Interviewer: The target is a SprT-like domain-containing protein from Nostocales: MEDWQVFCTQWQQRLKLQDWDVNVKIVSLREMGESLSGSVTYNIGKKIADIKLIKPEDYPCDSMRPQDMEETLVHELLHLHFAPLGIENDTPEQLAEEQAINALAKALIQFKRSTTPMENFPEG

The starting nanobody, numbered sequentially, is: QLQLVESGGGLVQAGGSMRLSCAASRNVYGFDVGWHRQAPGKQRELVAKIIREYIDYADSVKGRFTISRDNTKNTVYLQMNSLKVEDTAVYYCAARGRRQMDKYWGQGTQVTVSS

This is the structural model for those sequences.
């Protein structure tokens, strides 16, 4: 059984978000409230945030991509770095933020997964 | 800032209908807007919500209540049909901007369903 709160704490360290108090919850589509793979809500002044990740059983079957919950977690955490911009819904700024975060989250996940795992250690 | 004002509450007989209105001080398309209610001695509970095209209802009101939005009037409605005494509560409109943890709340409107 995976502990997504631990993964979140580790990614906060990598992303330099240790000053945020972040809670992670795996949720149904109903609790998510719309067709999203993940979401984040936050209070900038208190630096507290709640991240929701859609549970695998509820991931949309018509998605163009397979679910990557770790990448989704990184995506939602990256929003915390952009939070002070106060970007409003349905603006070109929101589109730009989402496109940048999508690209960054993908790159960070690829970099993390391409670094040498412990089992590749030549000898010891 | 967002201000929300509820109206339309009052006294109604069981089996009757009532429509609540939530007038917002600005356009709330894209906001998570919902109706909550609080009966005496109970915790406040979500009754219905709308965000863009997504709508959801509490099981206790599904099929009887309908939430809708009129963006030209910055208003969200709750149509309540087949009212029961158990629906008696103060009804609150709440809205939350995308990614904000805290909600904006109206002052509430009393709905009383008499048997």
């Amino acid at each position: 059984m995976e502990d997504w709160q631990v993964f979140c704490t580790q990614w906060q360290q990598r992303l330099k978000l240790q000053d945020w108090d972040v809670n992670v919850k795996i949720v149904s589509l109903r609790e998510m409230g719309e067709s999203l793979s993940g979401s984040v809500t936050y209070n900038i002044g208190k630096k507290i945030a709640d991240i929701k990740l859609i549970k695998p059983e509820d991931y949309p079957c018509d998605s163009m991509r397979p679910q990557d919950m770790e990448e989704t977690l990184v995506h939602e955490l990256l929003h915390l770095h952009f939070a002070p911009l106060g970007i409003e819904n349905d603006t070109p700024e929101q589109l730009a933020e989402e496109q940048a975060i999508n690209a960054l989250a993908k790159a960070l996940i690829q970099f993390k997964r391409s670094t040498t795992p412990m089992e590749n250690f030549p000898e010891g | 800032q967002l201000q929300l004002v509820e109206s339309g509450g009052g006294l109604v007989q069981a089996g009757g209908s009532m429509r609540l209105s939530c007038a917002a001080s600005r356009n709330v398309y894209g906001f998570d807007v919902g109706w909550h209610r609080q009966a005496p001695g109970k915790q406040r509970e979500l009754v219905a919500k709308i965000i863009r095209e997504y709508i959801d209802y509490a099981d206790s009101v599904k099929g009887r209540f309908t939430i809708s939005r009129d963006n030209t009037k910055n208003t969200v409605y709750l149509q309540m049909n087949s009212l029961k005494v158990e629906d008696t509560a103060v009804y609150y409109c709440a809205a939350r901007g995308r990614r904000q943890m805290d909600k904006y709340w109206g002052q509430g409107t009393q709905v009383t369903v008499s048997s």

Designer: Every structure and binding outcome here comes from computation rather than measurement.

Interviewer: The first variant changes the binder's arginine 99 to glutamine, in CDR3. What happens?

Designer: Arg99 pairs its backbone with target Tyr42, rests against Tyr42 and His79, hydrogen-bonds to His79, and forms salt bridges with Glu76 and Glu98. The variant outperforms the start in silico and becomes the incumbent. Gln99 gives up the salt bridges but keeps the rest, adding contact with target Val40 and another hydrogen bond to Tyr42. Binder Arg98 also reaches target Gln94 and Glu97. Fit may matter more here than positive charge.

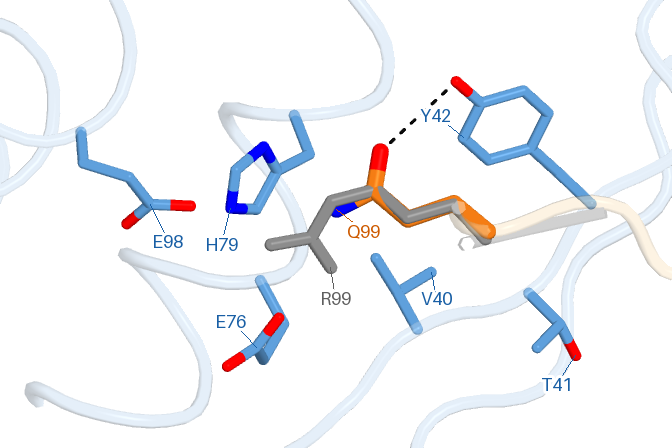
Arginine 99 to glutamine, with the old side chain gray, the new one orange, and target residues including Val40, Tyr42 and His79 blue. Dashes in these pictures mark polar contacts in a single prediction; the text follows the consensus of the predictions, so the two can differ.

Interviewer: What about aspartate 32 to tyrosine, in CDR1?

Designer: Asp32 has no stable contact with the target. Predicted binding is about the same, so the incumbent stays. Tyr32 lies against target Glu34 and hydrogen-bonds to it, but binder Arg98 loses target Asn89, Gln94 and Glu97. The gains and losses may cancel.

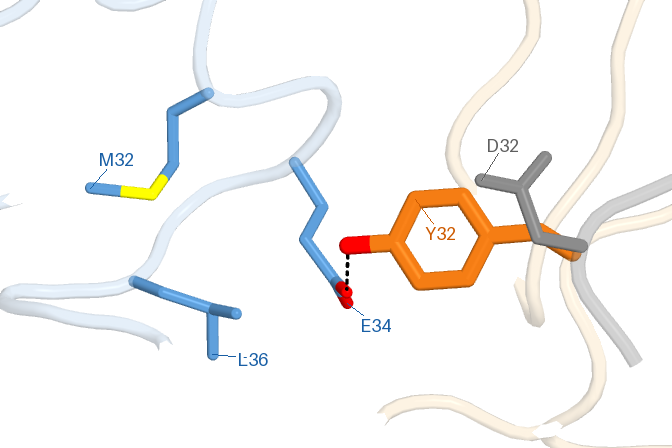
Aspartate 32 to tyrosine, beside target Met32, Glu34 and Leu36.

Interviewer: And alanine 58 to tryptophan, in CDR2, with glutamine 99 to tyrosine?

Designer: Ala58 only grazes target Arg30, while Gln99 sits against Val40, Tyr42 and His79. The predicted effect is positive, and both mutations carry forward. Trp58 leans on target Arg30. Tyr99 preserves the packing and backbone pairing, and trades the side-chain hydrogen bonds for one to target Glu98. The larger rings plausibly make up for a few contacts lost elsewhere, though neither can be credited alone.

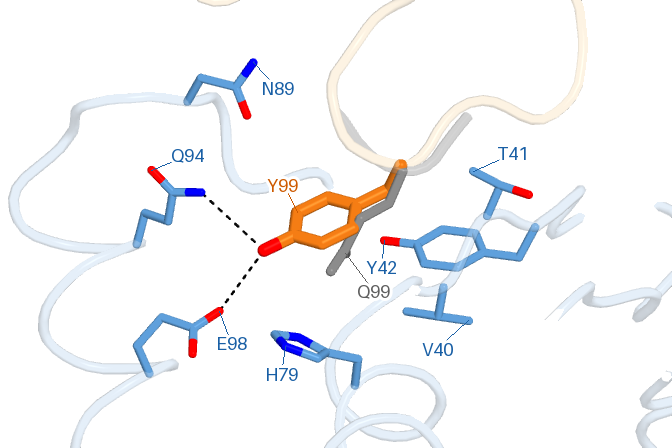
Glutamine 99 to tyrosine, with target Val40, Tyr42, His79 and Glu98.

Interviewer: How does arginine 52 to glycine, in CDR2, fare?

Designer: Arg52 forms a salt bridge with target Asp90. The mutation is predicted to weaken binding greatly and is dropped. No reliable bound arrangement emerges, so there are no new contacts to read. Glycine removes the positive charge facing an acidic target loop and may also loosen CDR2.

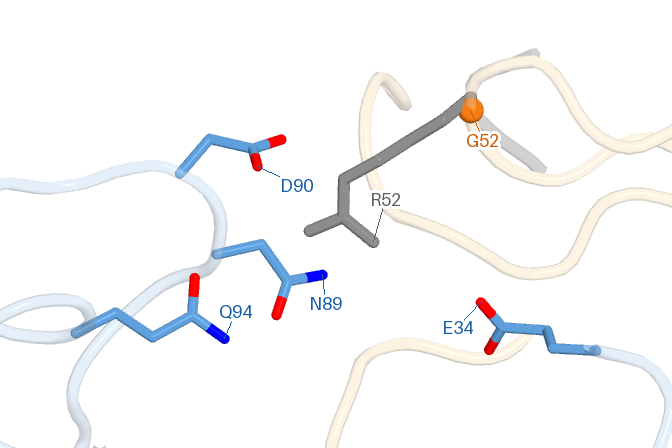
Arginine 52 to glycine, overlaid on the incumbent's pose near target Glu34, Asn89 and Asp90.

Interviewer: What does arginine 98 to lysine do in CDR3?

Designer: Arg98 rests against target Asn89. The predicted effect is neutral, and arginine stays. Lysine makes the same contact, suggesting that either long, positive side chain can serve.

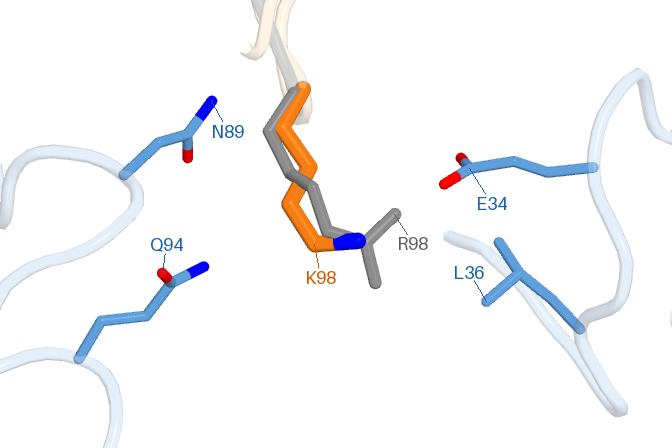
Arginine 98 to lysine, near target Asn89 and Gln94.

Interviewer: And lysine 49 to glutamine, in CDR2?

Designer: Lys49 just brushes target Gly33. The variant underperforms badly in silico and is set aside. It cannot be placed on the target with confidence, and so faint a contact doesn't explain so large a loss.

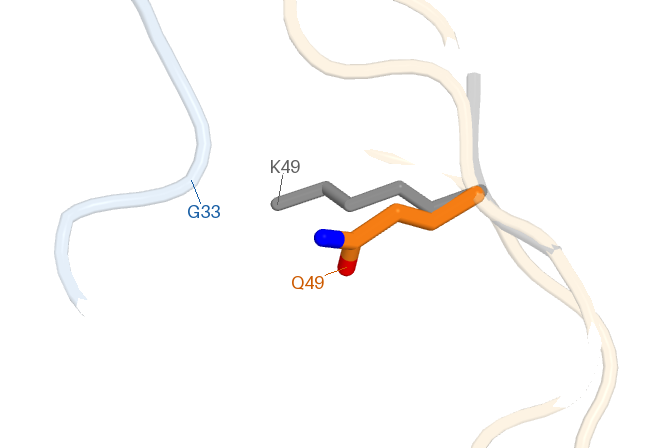
Lysine 49 to glutamine, overlaid on the incumbent's pose beside target Gly33.

Interviewer: What comes of tyrosine 54 to threonine with tryptophan 58 to glutamate, both in CDR2?

Designer: Tyr54 covers target Gly33 and Glu34, and Trp58 lies against Arg30. The predicted effect is strongly negative, so the incumbent stands. There is no dependable model of the complex. Removing both rings probably strips away useful packing, but their shares can't be separated.

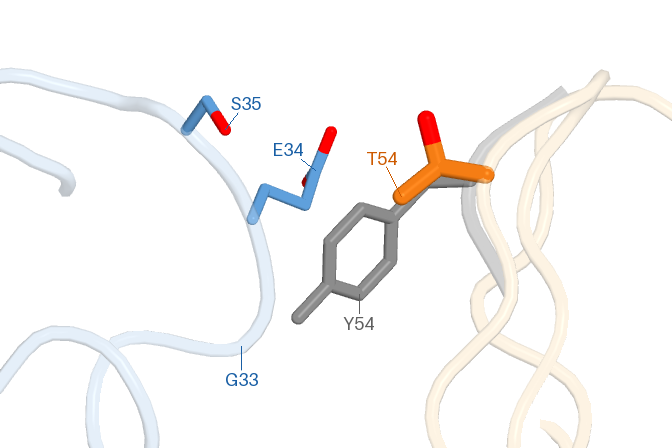
Tyrosine 54 to threonine, overlaid on the incumbent's pose with target Gly33, Glu34 and Ser35.

Interviewer: How about arginine 26 to histidine, in CDR1?

Designer: Arg26 makes a salt bridge with target Glu88. Binding is predicted to weaken sharply, and arginine is retained. The variant's placement is uncertain, but histidine, being shorter and mostly uncharged, is probably a poor partner for that glutamate.

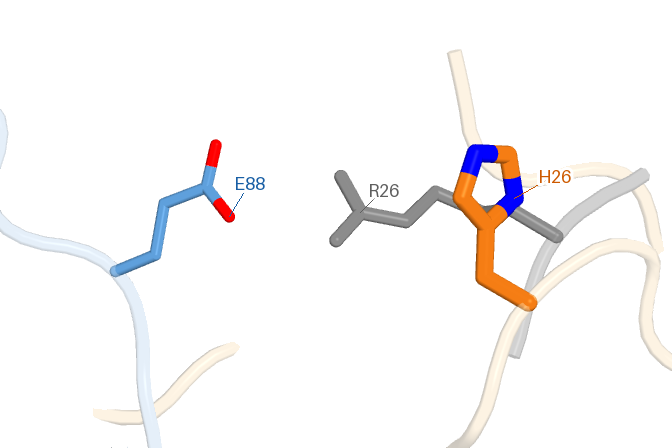
Arginine 26 to histidine, with target Glu88.

Interviewer: And methionine 101 to leucine, in CDR3?

Designer: Met101 nestles among target Thr41, Tyr42, Ile48, Ala49 and Asp50, all in strands. Leucine underperforms in silico and isn't kept. It loses Ala49, and binder Arg96 now sits near the like-charged target Lys52. Flexible, unbranched methionine may follow this surface more closely.

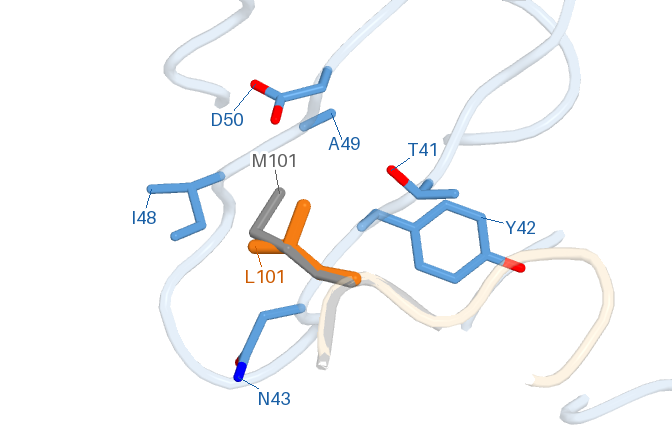
Methionine 101 to leucine, among target Thr41, Tyr42, Ile48, Ala49 and Asp50.

Interviewer: What happens with tyrosine 29 to methionine in CDR1, plus aspartate 56 to glutamate in CDR2?

Designer: Tyr29 skims target Asp90, and Asp56 forms a salt bridge with target Arg30. The pair underperforms by a wide margin in silico and is discarded. No trustworthy complex results. The longer acid might misalign the bridge, or the lost ring might support CDR1; either mutation could be responsible.

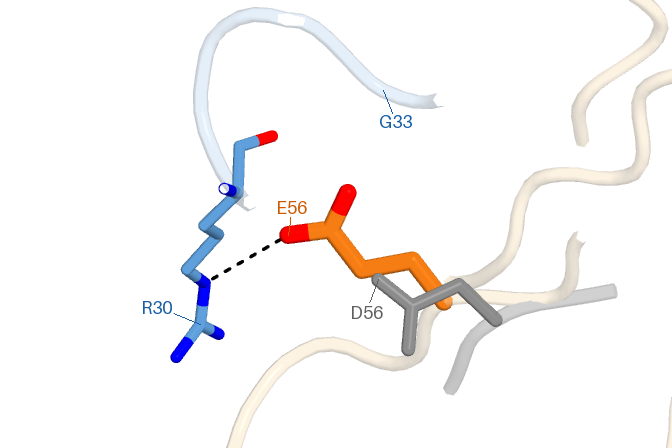
Aspartate 56 to glutamate, near target Arg30 and Gly33.

Interviewer: And arginine 26 to serine with tyrosine 99 to arginine?

Designer: Arg26 pairs with target Glu88, while Tyr99 contacts Val40, Tyr42, His79 and Glu98. The predicted effect is negative, and neither carries forward. Ser26 finds no lasting partner, while Arg99 keeps the packing and regains salt bridges to target Glu76 and Glu98. Both mutations may contribute. The drop is smaller than with histidine at 26, so losing the Glu88 bridge may not be the whole explanation there.

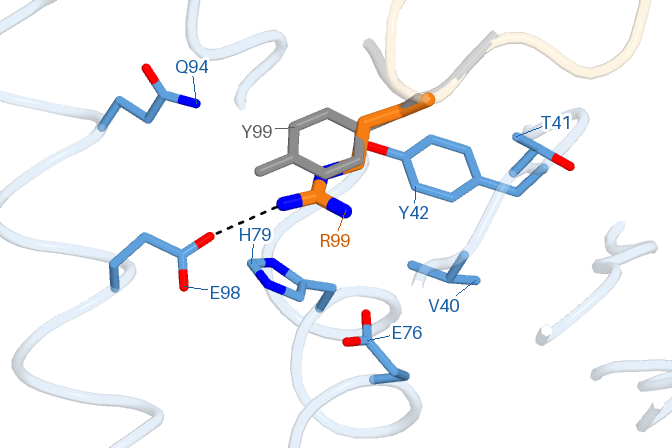
Tyrosine 99 to arginine, with target Tyr42, Glu76, His79 and Glu98.

Interviewer: What about tyrosine 99 to glutamate?

Designer: Besides its packing and backbone pairing, Tyr99 hydrogen-bonds to target Glu98. Glutamate is predicted to weaken binding severely, so tyrosine stays. The bound geometry is unresolved, but repulsion from target Glu76 and Glu98 seems likely, since neutral and positive residues both settle into this site.

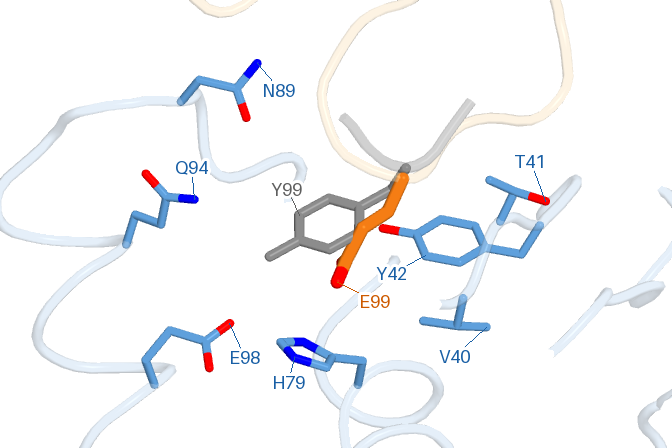
Tyrosine 99 to glutamate, near target Tyr42, His79, Gln94 and Glu98.

Interviewer: How does aspartate 56 to threonine fare?

Designer: Asp56 pairs its charge with target Arg30. The variant underperforms in silico, leaving the incumbent in place. Thr56 makes no consistent contact, and binder Tyr54 trades target Gly33 for Ser35. The missing salt bridge is the likely cost.

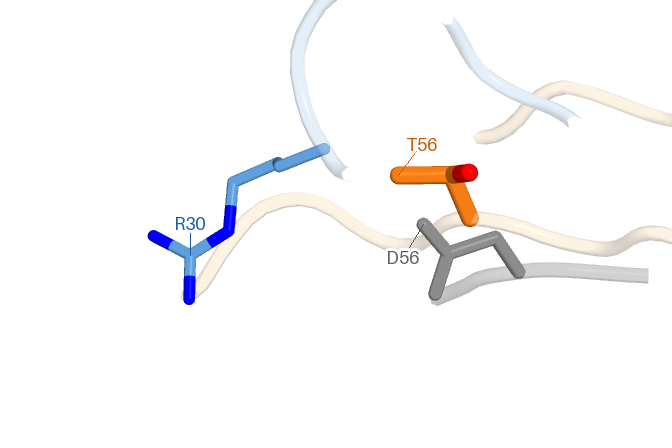
Aspartate 56 to threonine, beside target Arg30.

Interviewer: And glycine 30 to histidine, in CDR1, with tryptophan 58 to glutamate?

Designer: The Gly30 backbone hydrogen-bonds to target Asn89, and Trp58 rests on target Arg30. The variant roughly ties in silico and isn't adopted. His30 lies against target Asn89 and Asp90, hydrogen-bonding to the latter. Glu58 has no regular partner, though binder Asp59 gains a salt bridge to Arg30. Meanwhile, binder Arg52 loses target Asp90, and binder Arg98 loses Asn89. These exchanges may balance out.

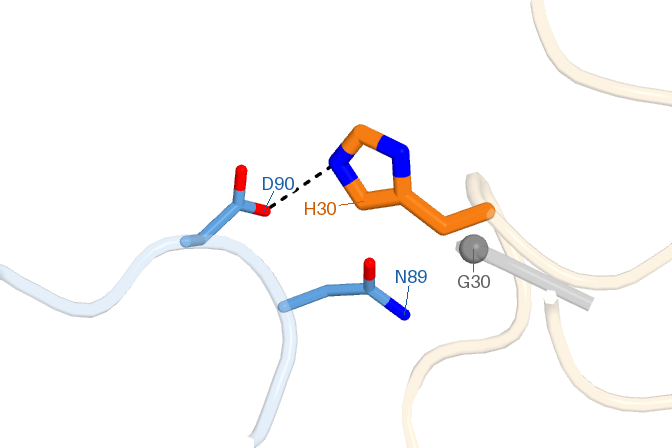
Glycine 30 to histidine, with target Asn89 and Asp90.

Interviewer: What comes of lysine 49 to threonine with methionine 101 to glutamine?

Designer: Lys49 lightly contacts target Gly33, and Met101 sits on the strands around target Tyr42 and Ile48. The predicted effect is large and negative, and both are dropped. No convincing placement emerges. Each position has already been sensitive alone, and a polar amide may suit methionine's site poorly, but the blame can't be divided.

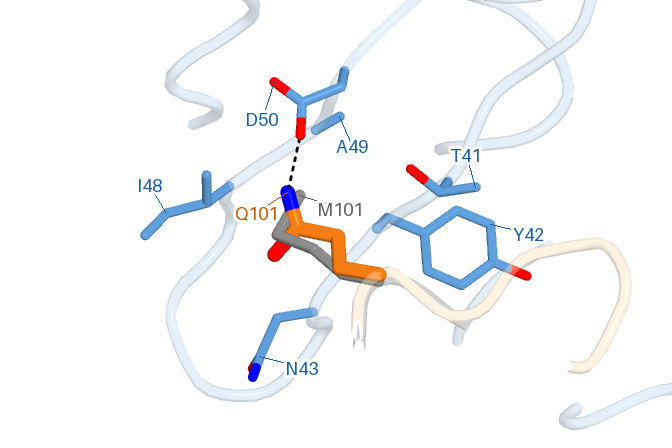
Methionine 101 to glutamine, among target Thr41, Tyr42 and Ile48.

Interviewer: What does aspartate 32 to tyrosine do in the present incumbent?

Designer: Asp32 still lacks a stable partner. The mutation is predicted to strengthen binding, and this variant becomes the incumbent. Tyr32 again lies against target Glu34 and hydrogen-bonds to it. Binder Arg52 and Asp102 gain hydrogen bonds to target Asn89 and Asn43, respectively, while Trp58 eases off target Arg30 and Tyr99 off Val40. This time, with Trp58 and Tyr99 present, the new contact costs binder Arg98 nothing, which may explain the different result.

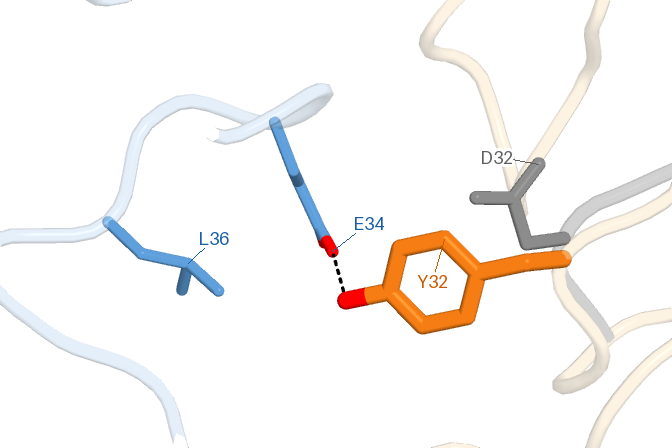
Aspartate 32 to tyrosine, beside target Glu34 and Leu36.

Interviewer: And tyrosine 32 to isoleucine, with glutamine 100 to proline in CDR3?

Designer: Tyr32 engages target Glu34, while Gln100 only grazes Thr41 and Tyr42. The variant underperforms heavily in silico and is set aside. Its binding geometry is uncertain. Isoleucine cannot make tyrosine's hydrogen bond, and proline may distort the neighboring backbone pairing with target Tyr42. Either could account for the loss.

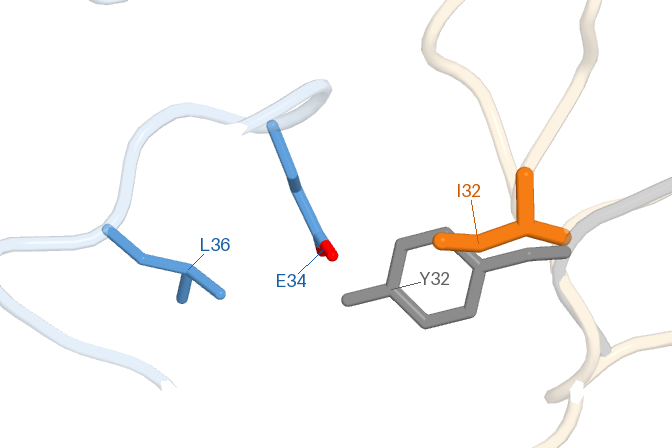
Tyrosine 32 to isoleucine, overlaid on the incumbent's pose near target Glu34 and Leu36.

Interviewer: How about arginine 26 to histidine with tryptophan 58 to glutamate?

Designer: Arg26 bridges to target Glu88, and Trp58 now only brushes Arg30. Binding is predicted to weaken greatly, so the incumbent holds. Neither new residue keeps hold of the target. Binder Tyr99 regains target Val40, but contacts with Asn89 and Asn43 are lost, and binder Lys62 approaches the like-charged Arg30. This fits the earlier His26 result, though Glu58 may contribute.

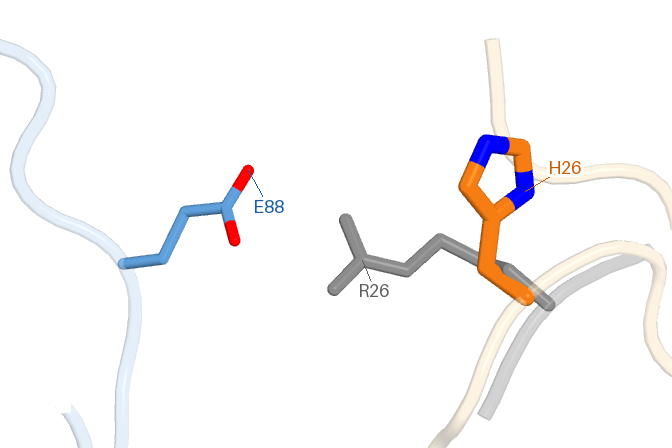
Arginine 26 to histidine, near target Glu88.

Interviewer: And methionine 101 to threonine?

Designer: Met101 spans target Thr41, Tyr42 and Ile48 through Asp50, pairing its backbone with Tyr42. The predicted effect is strongly negative, and methionine stays. The complex can't be modelled reliably. Short, branched and polar, threonine probably fills this site even less well than leucine.

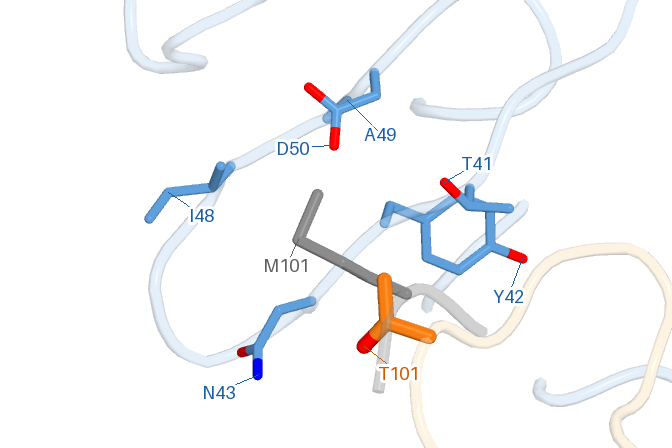
Methionine 101 to threonine, among target Tyr42, Ile48, Ala49 and Asp50.

Interviewer: Which design ranks highest overall?

Designer: The one carrying Tyr32, Trp58 and Tyr99. It far outperforms the start in silico, with moderate confidence in its predicted interface. Its sequence is: QLQLVESGGGLVQAGGSMRLSCAASRNVYGFYVGWHRQAPGKQRELVAKIIREYIDYWDSVKGRFTISRDNTKNTVYLQMNSLKVEDTAVYYCAARGRYQMDKYWGQGTQVTVSS

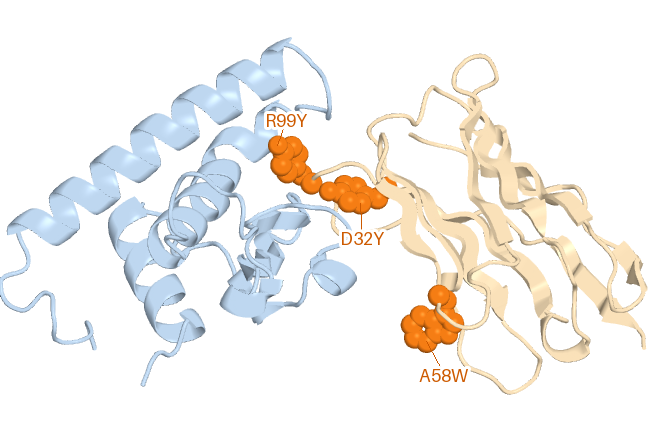
The whole final complex, with the target pale blue, the binder pale orange and side chains that differ from the start as orange spheres.

Interviewer: What does this target want from a binder?

Designer: The predictions favor a CDR3 whose backbone pairs with target Tyr42 through positions 99 and 101. At 99 they favor a neutral side chain that packs and hydrogen-bonds, though tyrosine's advantage over glutamine is never separated from Trp58. At 101 they favor long, flexible methionine, while 98 accepts arginine or lysine.

Elsewhere they favor complementary charges: binder Arg26 for target Glu88, Arg52 for target Glu34 and Asp90, and Asp56 for target Arg30. Binder Tyr32 and Tyr54 lie against target Glu34, with the benefit of Tyr32 depending on the surrounding design. They also favor keeping binder Lys49, which hydrogen-bonds to the backbone of target Arg30 in the final model. The changes to avoid, on these predictions, are an acid at 99, a shorter or branched residue at 101, and removal of the charged side chains at 26, 49, 52 or 56.